Side-chain swaps in an antibody against a LuxR-family response regulator

The target is a LuxR-family DNA-binding response regulator from Bacillota, possibly just one domain of it: MNVIIVDDDRLVVSSLNTILETDPEIRVVGSGYSGAEALHLCQRLCPDLLLIDIRMDGLSGIEAAKRLMNQNPKAKYCF

The starting antibody Fv has a heavy chain (HC) and a light chain (LC), each numbered sequentially: VH: EVQLQQSGPVLVKPGASVKISCKASGYTFTTREMHWVRQSNGKSLEWIGRIQSNDGFASYKHNFKDKASLTVDKSSSTAYMELHSLTSEDSAVYYCARGAFSYWGQGTTLTVSS VL: QAVVTQESALTTSPGETVTLTCRSSTGAVGEDYLANWVQEKPDHLFTGLIAGNTYRVPGVPARFSGSLIGDKAALTITGAQTEDEAIYFCALISLDQIVFGGGTKLTVL

Folding the sequences together gives this model.
Amino acid sequence: MNVIIVDDDRLVVSSLNTILETDPEIRVVGSGYSGAEALHLCQRLCPDLLLIDIRMDGLSGIEAAKRLMNQNPKAKYCF
Amino acid sequence: EVQLQQSGPVLVKPGASVKISCKASGYTFTTREMHWVRQSNGKSLEWIGRIQSNDGFASYKHNFKDKASLTVDKSSSTAYMELHSLTSEDSAVYYCARGAFSYWGQGTTLTVSS
Amino acid sequence: QAVVTQESALTTSPGETVTLTCRSSTGAVGEDYLANWVQEKPDHLFTGLIAGNTYRVPGVPARFSGSLIGDKAALTITGAQTEDEAIYFCALISLDQIVFGGGTKLTVL
Repeated sequence: MNVIIVDDDRLVVSSLNTILETDPEIRVVGSGYSGAEALHLCQRLCPDLLLIDIRMDGLSGIEAAKRLMNQNPKAKYCF
Repeated sequence: EVQLQQSGPVLVKPGASVKISCKASGYTFTTREMHWVRQSNGKSLEWIGRIQSNDGFASYKHNFKDKASLTVDKSSSTAYMELHSLTSEDSAVYYCARGAFSYWGQGTTLTVSS
Repeated sequence: QAVVTQESALTTSPGETVTLTCRSSTGAVGEDYLANWVQEKPDHLFTGLIAGNTYRVPGVPARFSGSLIGDKAALTITGAQTEDEAIYFCALISLDQIVFGGGTKLTVL
């Protein structure tokens, strides 16, 4: 299962990456730190799952989530 | 077959810096983070830090924050650890280990002689 | 500042079942930590055995299993073999800490 993690706190992304890698079926294929990066990463990498913090600074996480769900409705999203 | 091949043993004087390499093969390098661990006196293991292979972001245990610098080169599937301002207390065997500590390098012995 | 505690030494015999444990001073494995088990053989040969409490690393013999017993992690070797004589470390991973235990020396006589 291909996963992308997005959070504006780089330490949060790093901690989640370490935890997810304890499951050998999970591959963290990308990391992002803004809603704009989340959109770009999902378009480029086509993940099975996006972990995203909707309260990210600089871009409304809710607006990013709405755009991502419209662009890739088959992917799973965890807010 | 997953393999992590580390650079050879190093003997240096106090105050020096060294760079240890860890070349990965047998998996897609950017899909797994790399950890660095040291073993002193052949017993205790200390976690030094981790680096995300996909974007190069590193985080460190607090006491290693000024001692170690982690980098990756995605084109060669190689992780690096640079150790700074070495003292005799830094003499140990240093390991790279893939995420979840599932696969380990063979270790790099560092000797800091006074 | 978690302290991770393991038995310092255990002795078993070929064919016996032996269980090693790992606990944290500051929380419960399973709820607060994910346990990962690593084997050290002479000279400095480290091999991952178990990831995320229960996931066997590919190529690790089926006699090795990981579990939770109460608030501790457990590594069970069902039918120990002479080549299982080694030092076994647990590494506990939480959101904010990564800490190794002191290791258990397993002797197989």

Every structure and every effect on binding described here is predicted by computation, not measured.

The first design, LC L34A in CDR-L1, is predicted to be harmful. The leucine lies against target I19 and T22, whereas alanine reaches only T22. LC I93 picks up I19 and LC G52 makes a backbone hydrogen bond with T22, but these apparently do not make up for the lost hydrophobic bulk. HC R32 also loses its bond to the target P24 backbone.

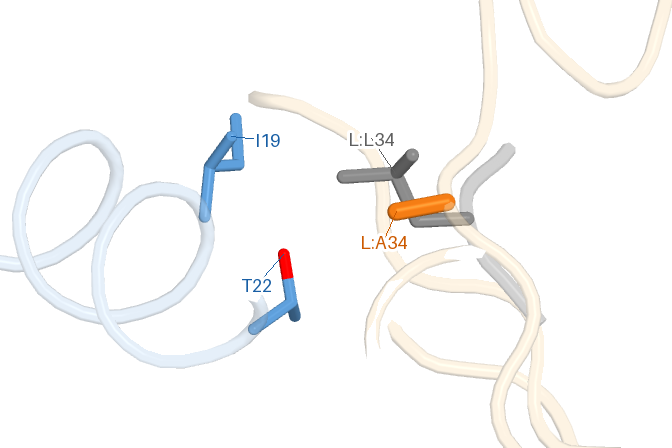
LC L34A beside target I19 and T22, with the old side chain gray, the new one orange and target residues blue. Each close-up shows one of several predicted models, with close polar atoms joined by dashes; the text follows the consensus of the predictions, so the two can differ.

HC Q52T, in CDR-H2, is predicted to be neutral. Glutamine rests on target N17, and the shorter threonine only grazes N17 and S31, so that packing seems to be worth little.

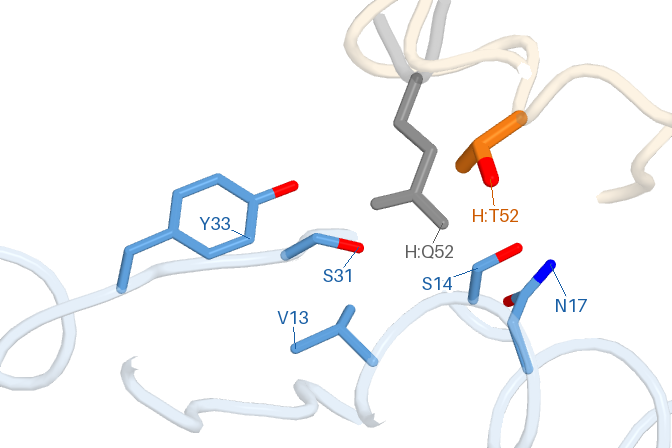
HC Q52T with target S14, N17 and S31.

For HC T31N in CDR-H1, the prediction is again neutral. Packing against target R27 gives way to a hydrogen bond with it. Meanwhile, the bonds from HC R32 to the target P24 backbone and from HC S59 to target S14 disappear, perhaps offsetting any gain.

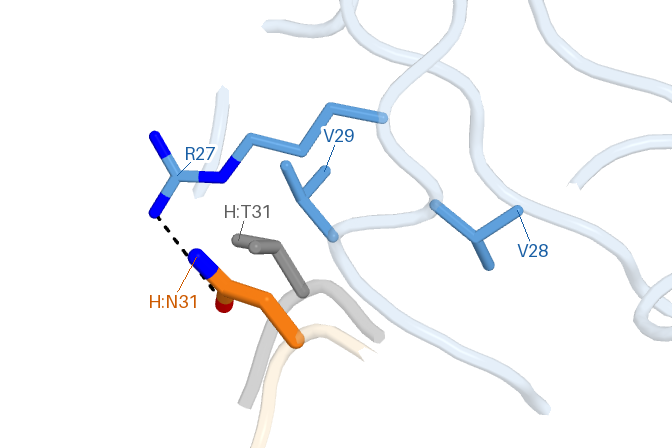
HC T31N with target R27, V28 and V29.

The CDR-H1 swap HC H35Y is predicted to be deleterious. Histidine only brushes target T18, while tyrosine packs against it and hydrogen-bonds to it. However, HC E33 loses its packing on T18 and its bond to target N17 as its contacts rearrange. The larger ring probably disturbs a neighbor that was already well placed.

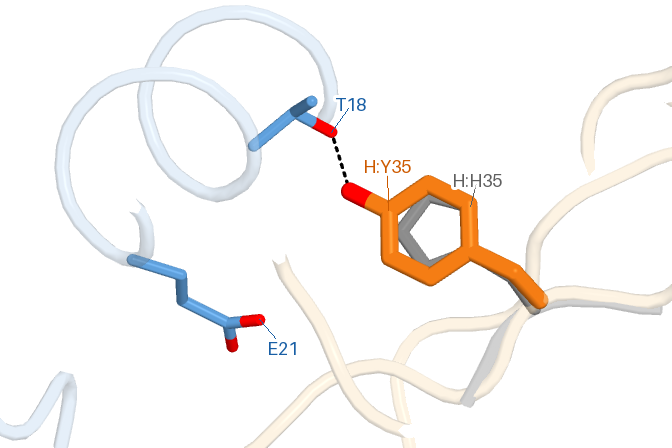
HC H35Y near target T18 and E21.

LC G52S, in CDR-L2, is predicted to be severely harmful. The glycine sits just within reach of target T22, and with serine the complex cannot be modelled with confidence. There may be no room for a side chain, or the loop may need a backbone shape that favors glycine.

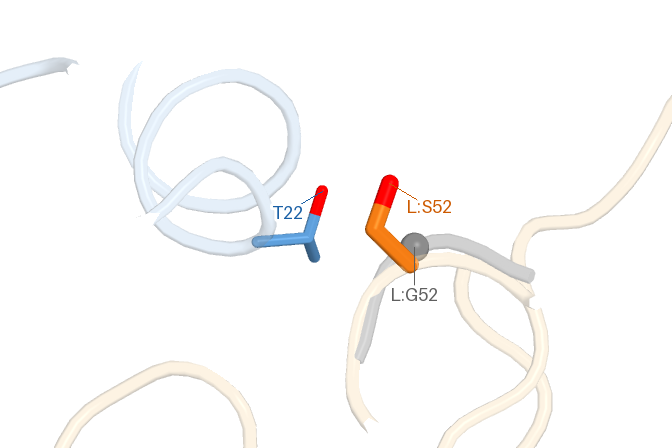
LC G52S next to target T22.

In CDR-L1, LC N36Y is predicted to be harmful. Asparagine hardly meets target T22, whereas tyrosine packs and hydrogen-bonds there. In exchange, HC A100 and LC L34 lose T22, and LC Y55 loses target D23. As at HC 35, a new ring seems to make its contacts at its neighbors' expense.

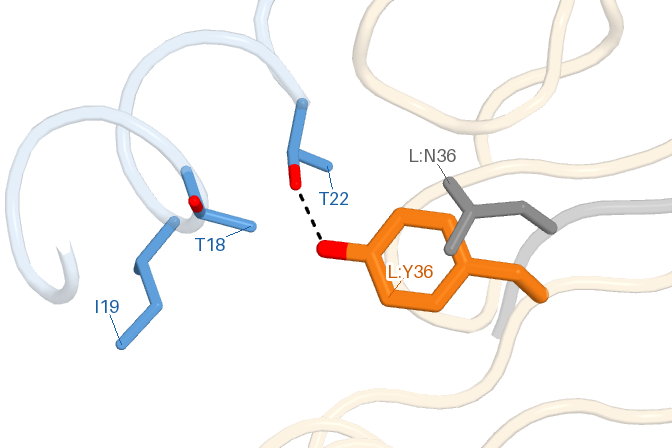
LC N36Y with target T18, I19 and T22.

LC Y55K, in CDR-L2, is predicted to be helpful. Tyrosine lies against D23 and P24 in a target loop. Lysine keeps the P24 contact, and framework residue LC A51 settles onto target T22, although HC Q52 leaves N17. A flexible, positive side chain plausibly suits the acidic D23 nearby, but this model shows no salt bridge. The design becomes the parent sequence.

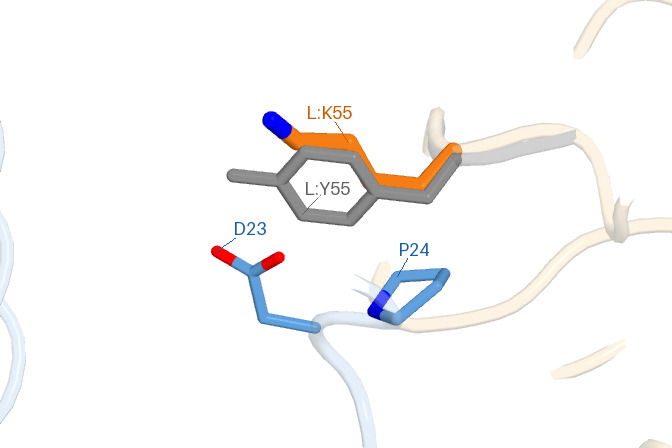
LC Y55K at target D23 and P24, with the old binder laid onto the new pose.

On this new parent, HC R50L in CDR-H2 is predicted to be strongly deleterious. Arginine hydrogen-bonds to S14, S15 and T18 along the target helix and packs against S14 and T18. Leucine is shorter and cannot donate side-chain hydrogen bonds, which likely explains why no reliable binding arrangement emerges.

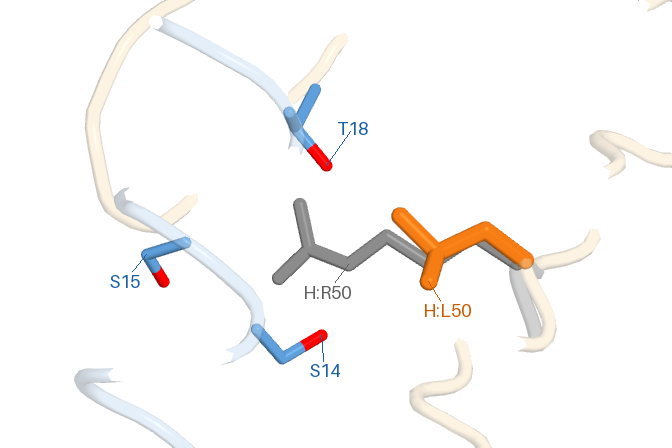
HC R50L with target S14, S15 and T18, the variant laid onto the earlier design's pose.

The CDR-L1 swap LC D32T is predicted to be harmless, though it brings no gain. Neither residue keeps a consistent contact with the target, so the lost charge probably matters little.

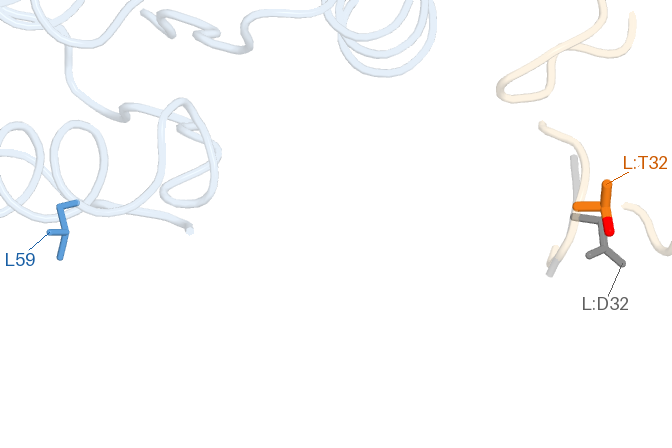
LC D32T, with target L59 drawn.

With LC I98Y in CDR-L3, the swap is predicted to be very harmful. Isoleucine makes only glancing contact with target T18, and the tyrosine design has no dependable docked structure. The ring may not fit so close to where HC R50 meets the helix, though the contacts cannot confirm this.

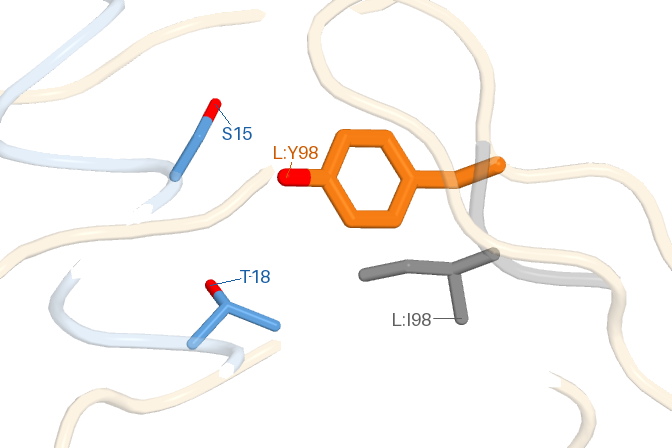
LC I98Y near target S15 and T18.

HC R32Q, in CDR-H1, is predicted to be deleterious. Arginine hydrogen-bonds to the backbone of target P24 and I26, where the loop runs into a strand. Glutamine merely skims E21 and I26. It is polar too, but presumably lacks the reach and charge that suit those backbone carbonyls.

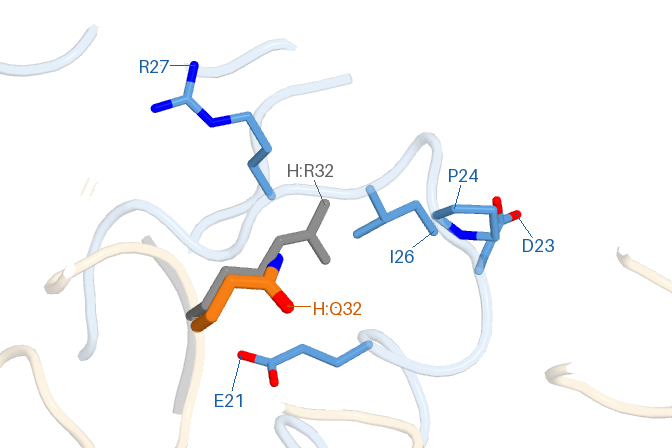
HC R32Q with target E21, P24 and I26.

HC N54H, in CDR-H2, is predicted to be beneficial. Asparagine hydrogen-bonds to target S31. Histidine keeps that bond, adds bonds to the backbone of V28 and S31, and lies along the target from V28 through S31. HC Q52 also regains N17. A flat, polar ring seems well suited to this stretch of strand and loop, covering more surface while still hydrogen-bonding. This swap joins LC Y55K in the parent sequence.

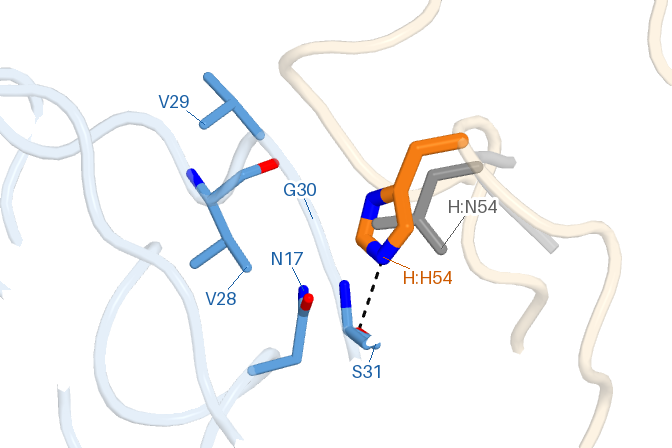
HC N54H along target V28, V29, G30 and S31.

Back in CDR-H1, HC R32V is predicted to be harmful. In this parent, the arginine binds the target P24 and I26 backbone despite lying near the positive target R27. Valine packs against R27 but gives up those bonds. HC R98 now lies near R27, and a new salt bridge from LC K55 to target D23 does not rescue the design. Taken with the glutamine result, this suggests that the backbone bonds are what matters.

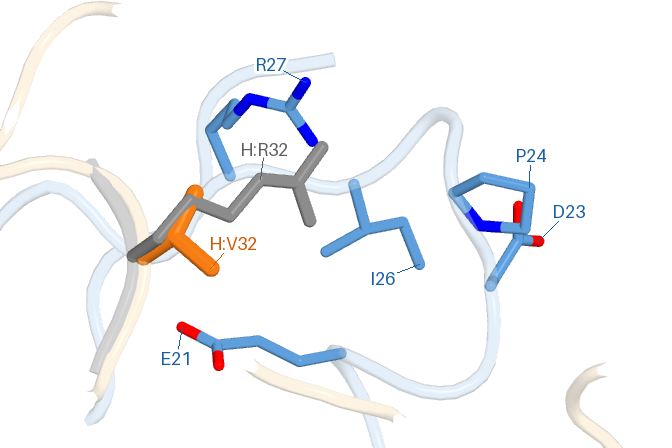
HC R32V with target P24, I26 and R27.

In CDR-H3, HC A100I is predicted to be highly deleterious. Alanine lightly touches target E21 and T22, and isoleucine presses against both as well as T18. Yet LC A51 loses T22, LC I93 loses T18 and HC Q52 loses N17. Even with LC K55 pairing with target D23, the branched side chain appears to wedge the helix out of its seat.

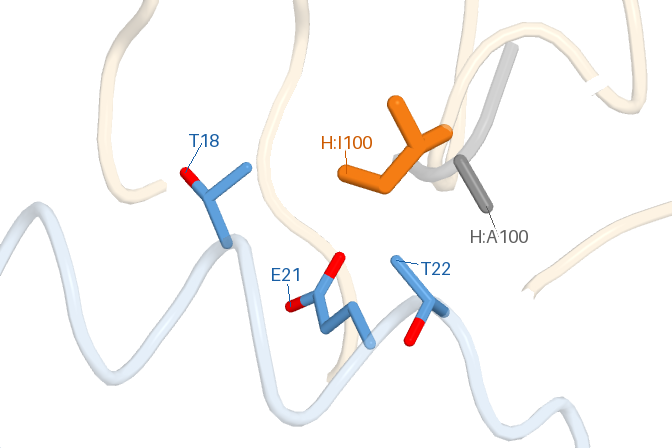
HC A100I against target T18, E21 and T22.

The CDR-L3 swap LC I98R is predicted to be harmful. Where isoleucine scarcely reaches target T18, arginine packs against it and hydrogen-bonds to it and to the S14 backbone. HC R50, however, loses both its bond and its packing at T18, so the new arginine seems to compete with the established one. Both this result and the tyrosine result fit a site with little spare room.

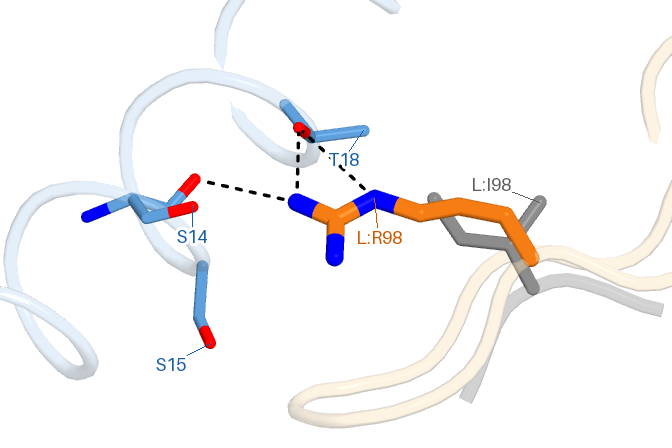
LC I98R with target S14, S15 and T18.

HC E33Q, in CDR-H1, is predicted to be helpful. Glutamate hydrogen-bonds to target N17 and T18 but holds its negative charge close to target E21. Glutamine keeps the T18 bond, the backbone bond to E21 and the packing on both. It now packs on N17 and bonds to the target S14 backbone, as does HC Q52. HC R32 gains packing on E21, while HC R50 loses its packing on T18 and HC H54 its bond to V28. Relieving repulsion without changing size is the likely benefit, and the swap is kept in the parent sequence.

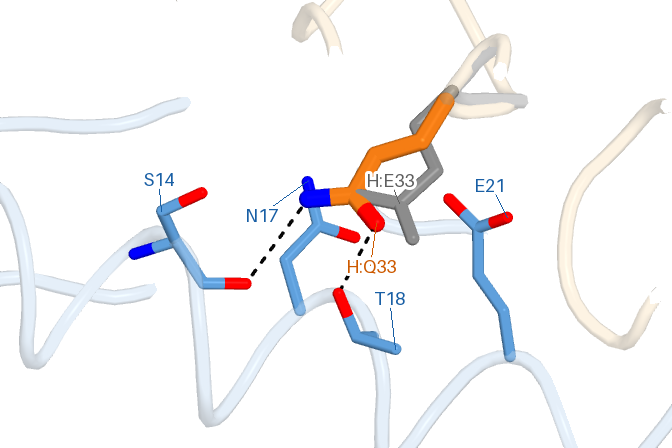
HC E33Q with target S14, N17, T18 and E21.

HC T31D, in CDR-H1, is predicted to be neutral. Aspartate retains threonine's packing on target R27 and adds a salt bridge to it. As with asparagine, the polar contact brings no clear advantage, perhaps because water competes for it.

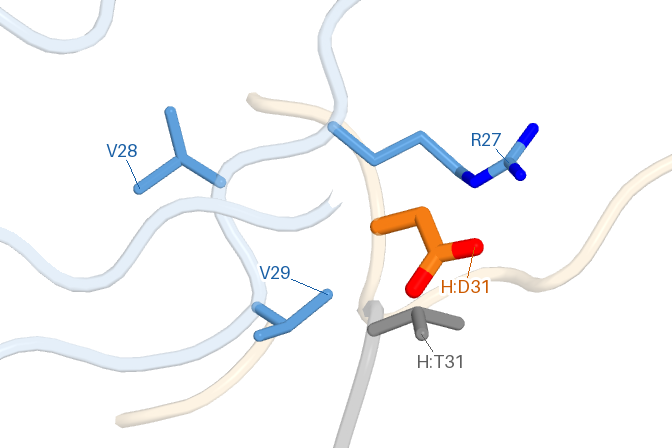
HC T31D with target R27, V28 and V29.

The best design combines LC Y55K, HC N54H and HC E33Q. It is predicted to be much better than the starting antibody, and its interface is modelled with confidence: VH: EVQLQQSGPVLVKPGASVKISCKASGYTFTTRQMHWVRQSNGKSLEWIGRIQSHDGFASYKHNFKDKASLTVDKSSSTAYMELHSLTSEDSAVYYCARGAFSYWGQGTTLTVSS VL: QAVVTQESALTTSPGETVTLTCRSSTGAVGEDYLANWVQEKPDHLFTGLIAGNTKRVPGVPARFSGSLIGDKAALTITGAQTEDEAIYFCALISLDQIVFGGGTKLTVL

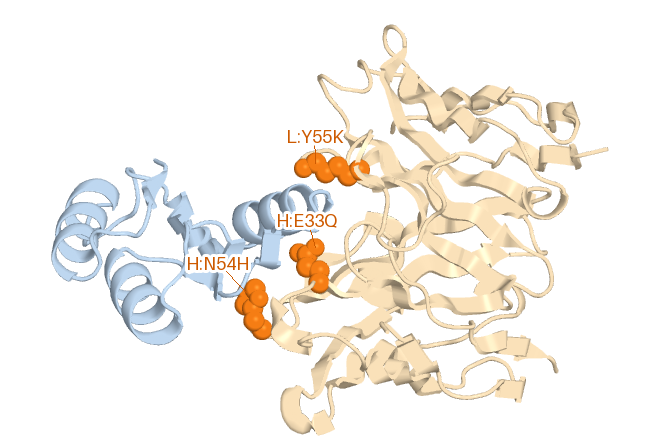
The whole final complex, with the target pale blue, the binder pale orange and the side chains that differ from the start as orange spheres.

For this target, the predictions favor a binder that meets the helix face from S14 to T22 with well-placed hydrogen bonds. HC R50 should stay arginine to engage target S14, S15 and T18, and HC 33 does better as an uncharged amide than as an acid beside target E21. Beyond the helix, the models favor arginine at HC 32 for the target P24 and I26 backbone, histidine at HC 54 against G30 and S31, and lysine at LC 55 beside D23 and P24. LC 34 prefers leucine to alanine near target I19 and T22.

HC D55 on target Y33, HC F57 on R10 and S14, LC I93 on T18 and LC L95 on S15 and I19 also contribute contacts, but none was varied. HC 31, HC 52 and LC 32 tolerate the swaps tried without clear gain.

The main thing to avoid is extra bulk around target T18 and T22. The predictions favor keeping LC G52 and HC A100 small, and not enlarging HC H35, LC N36 or LC I98. Wherever the larger residues at these sites can be modelled, they make new contacts but take others away from their neighbors.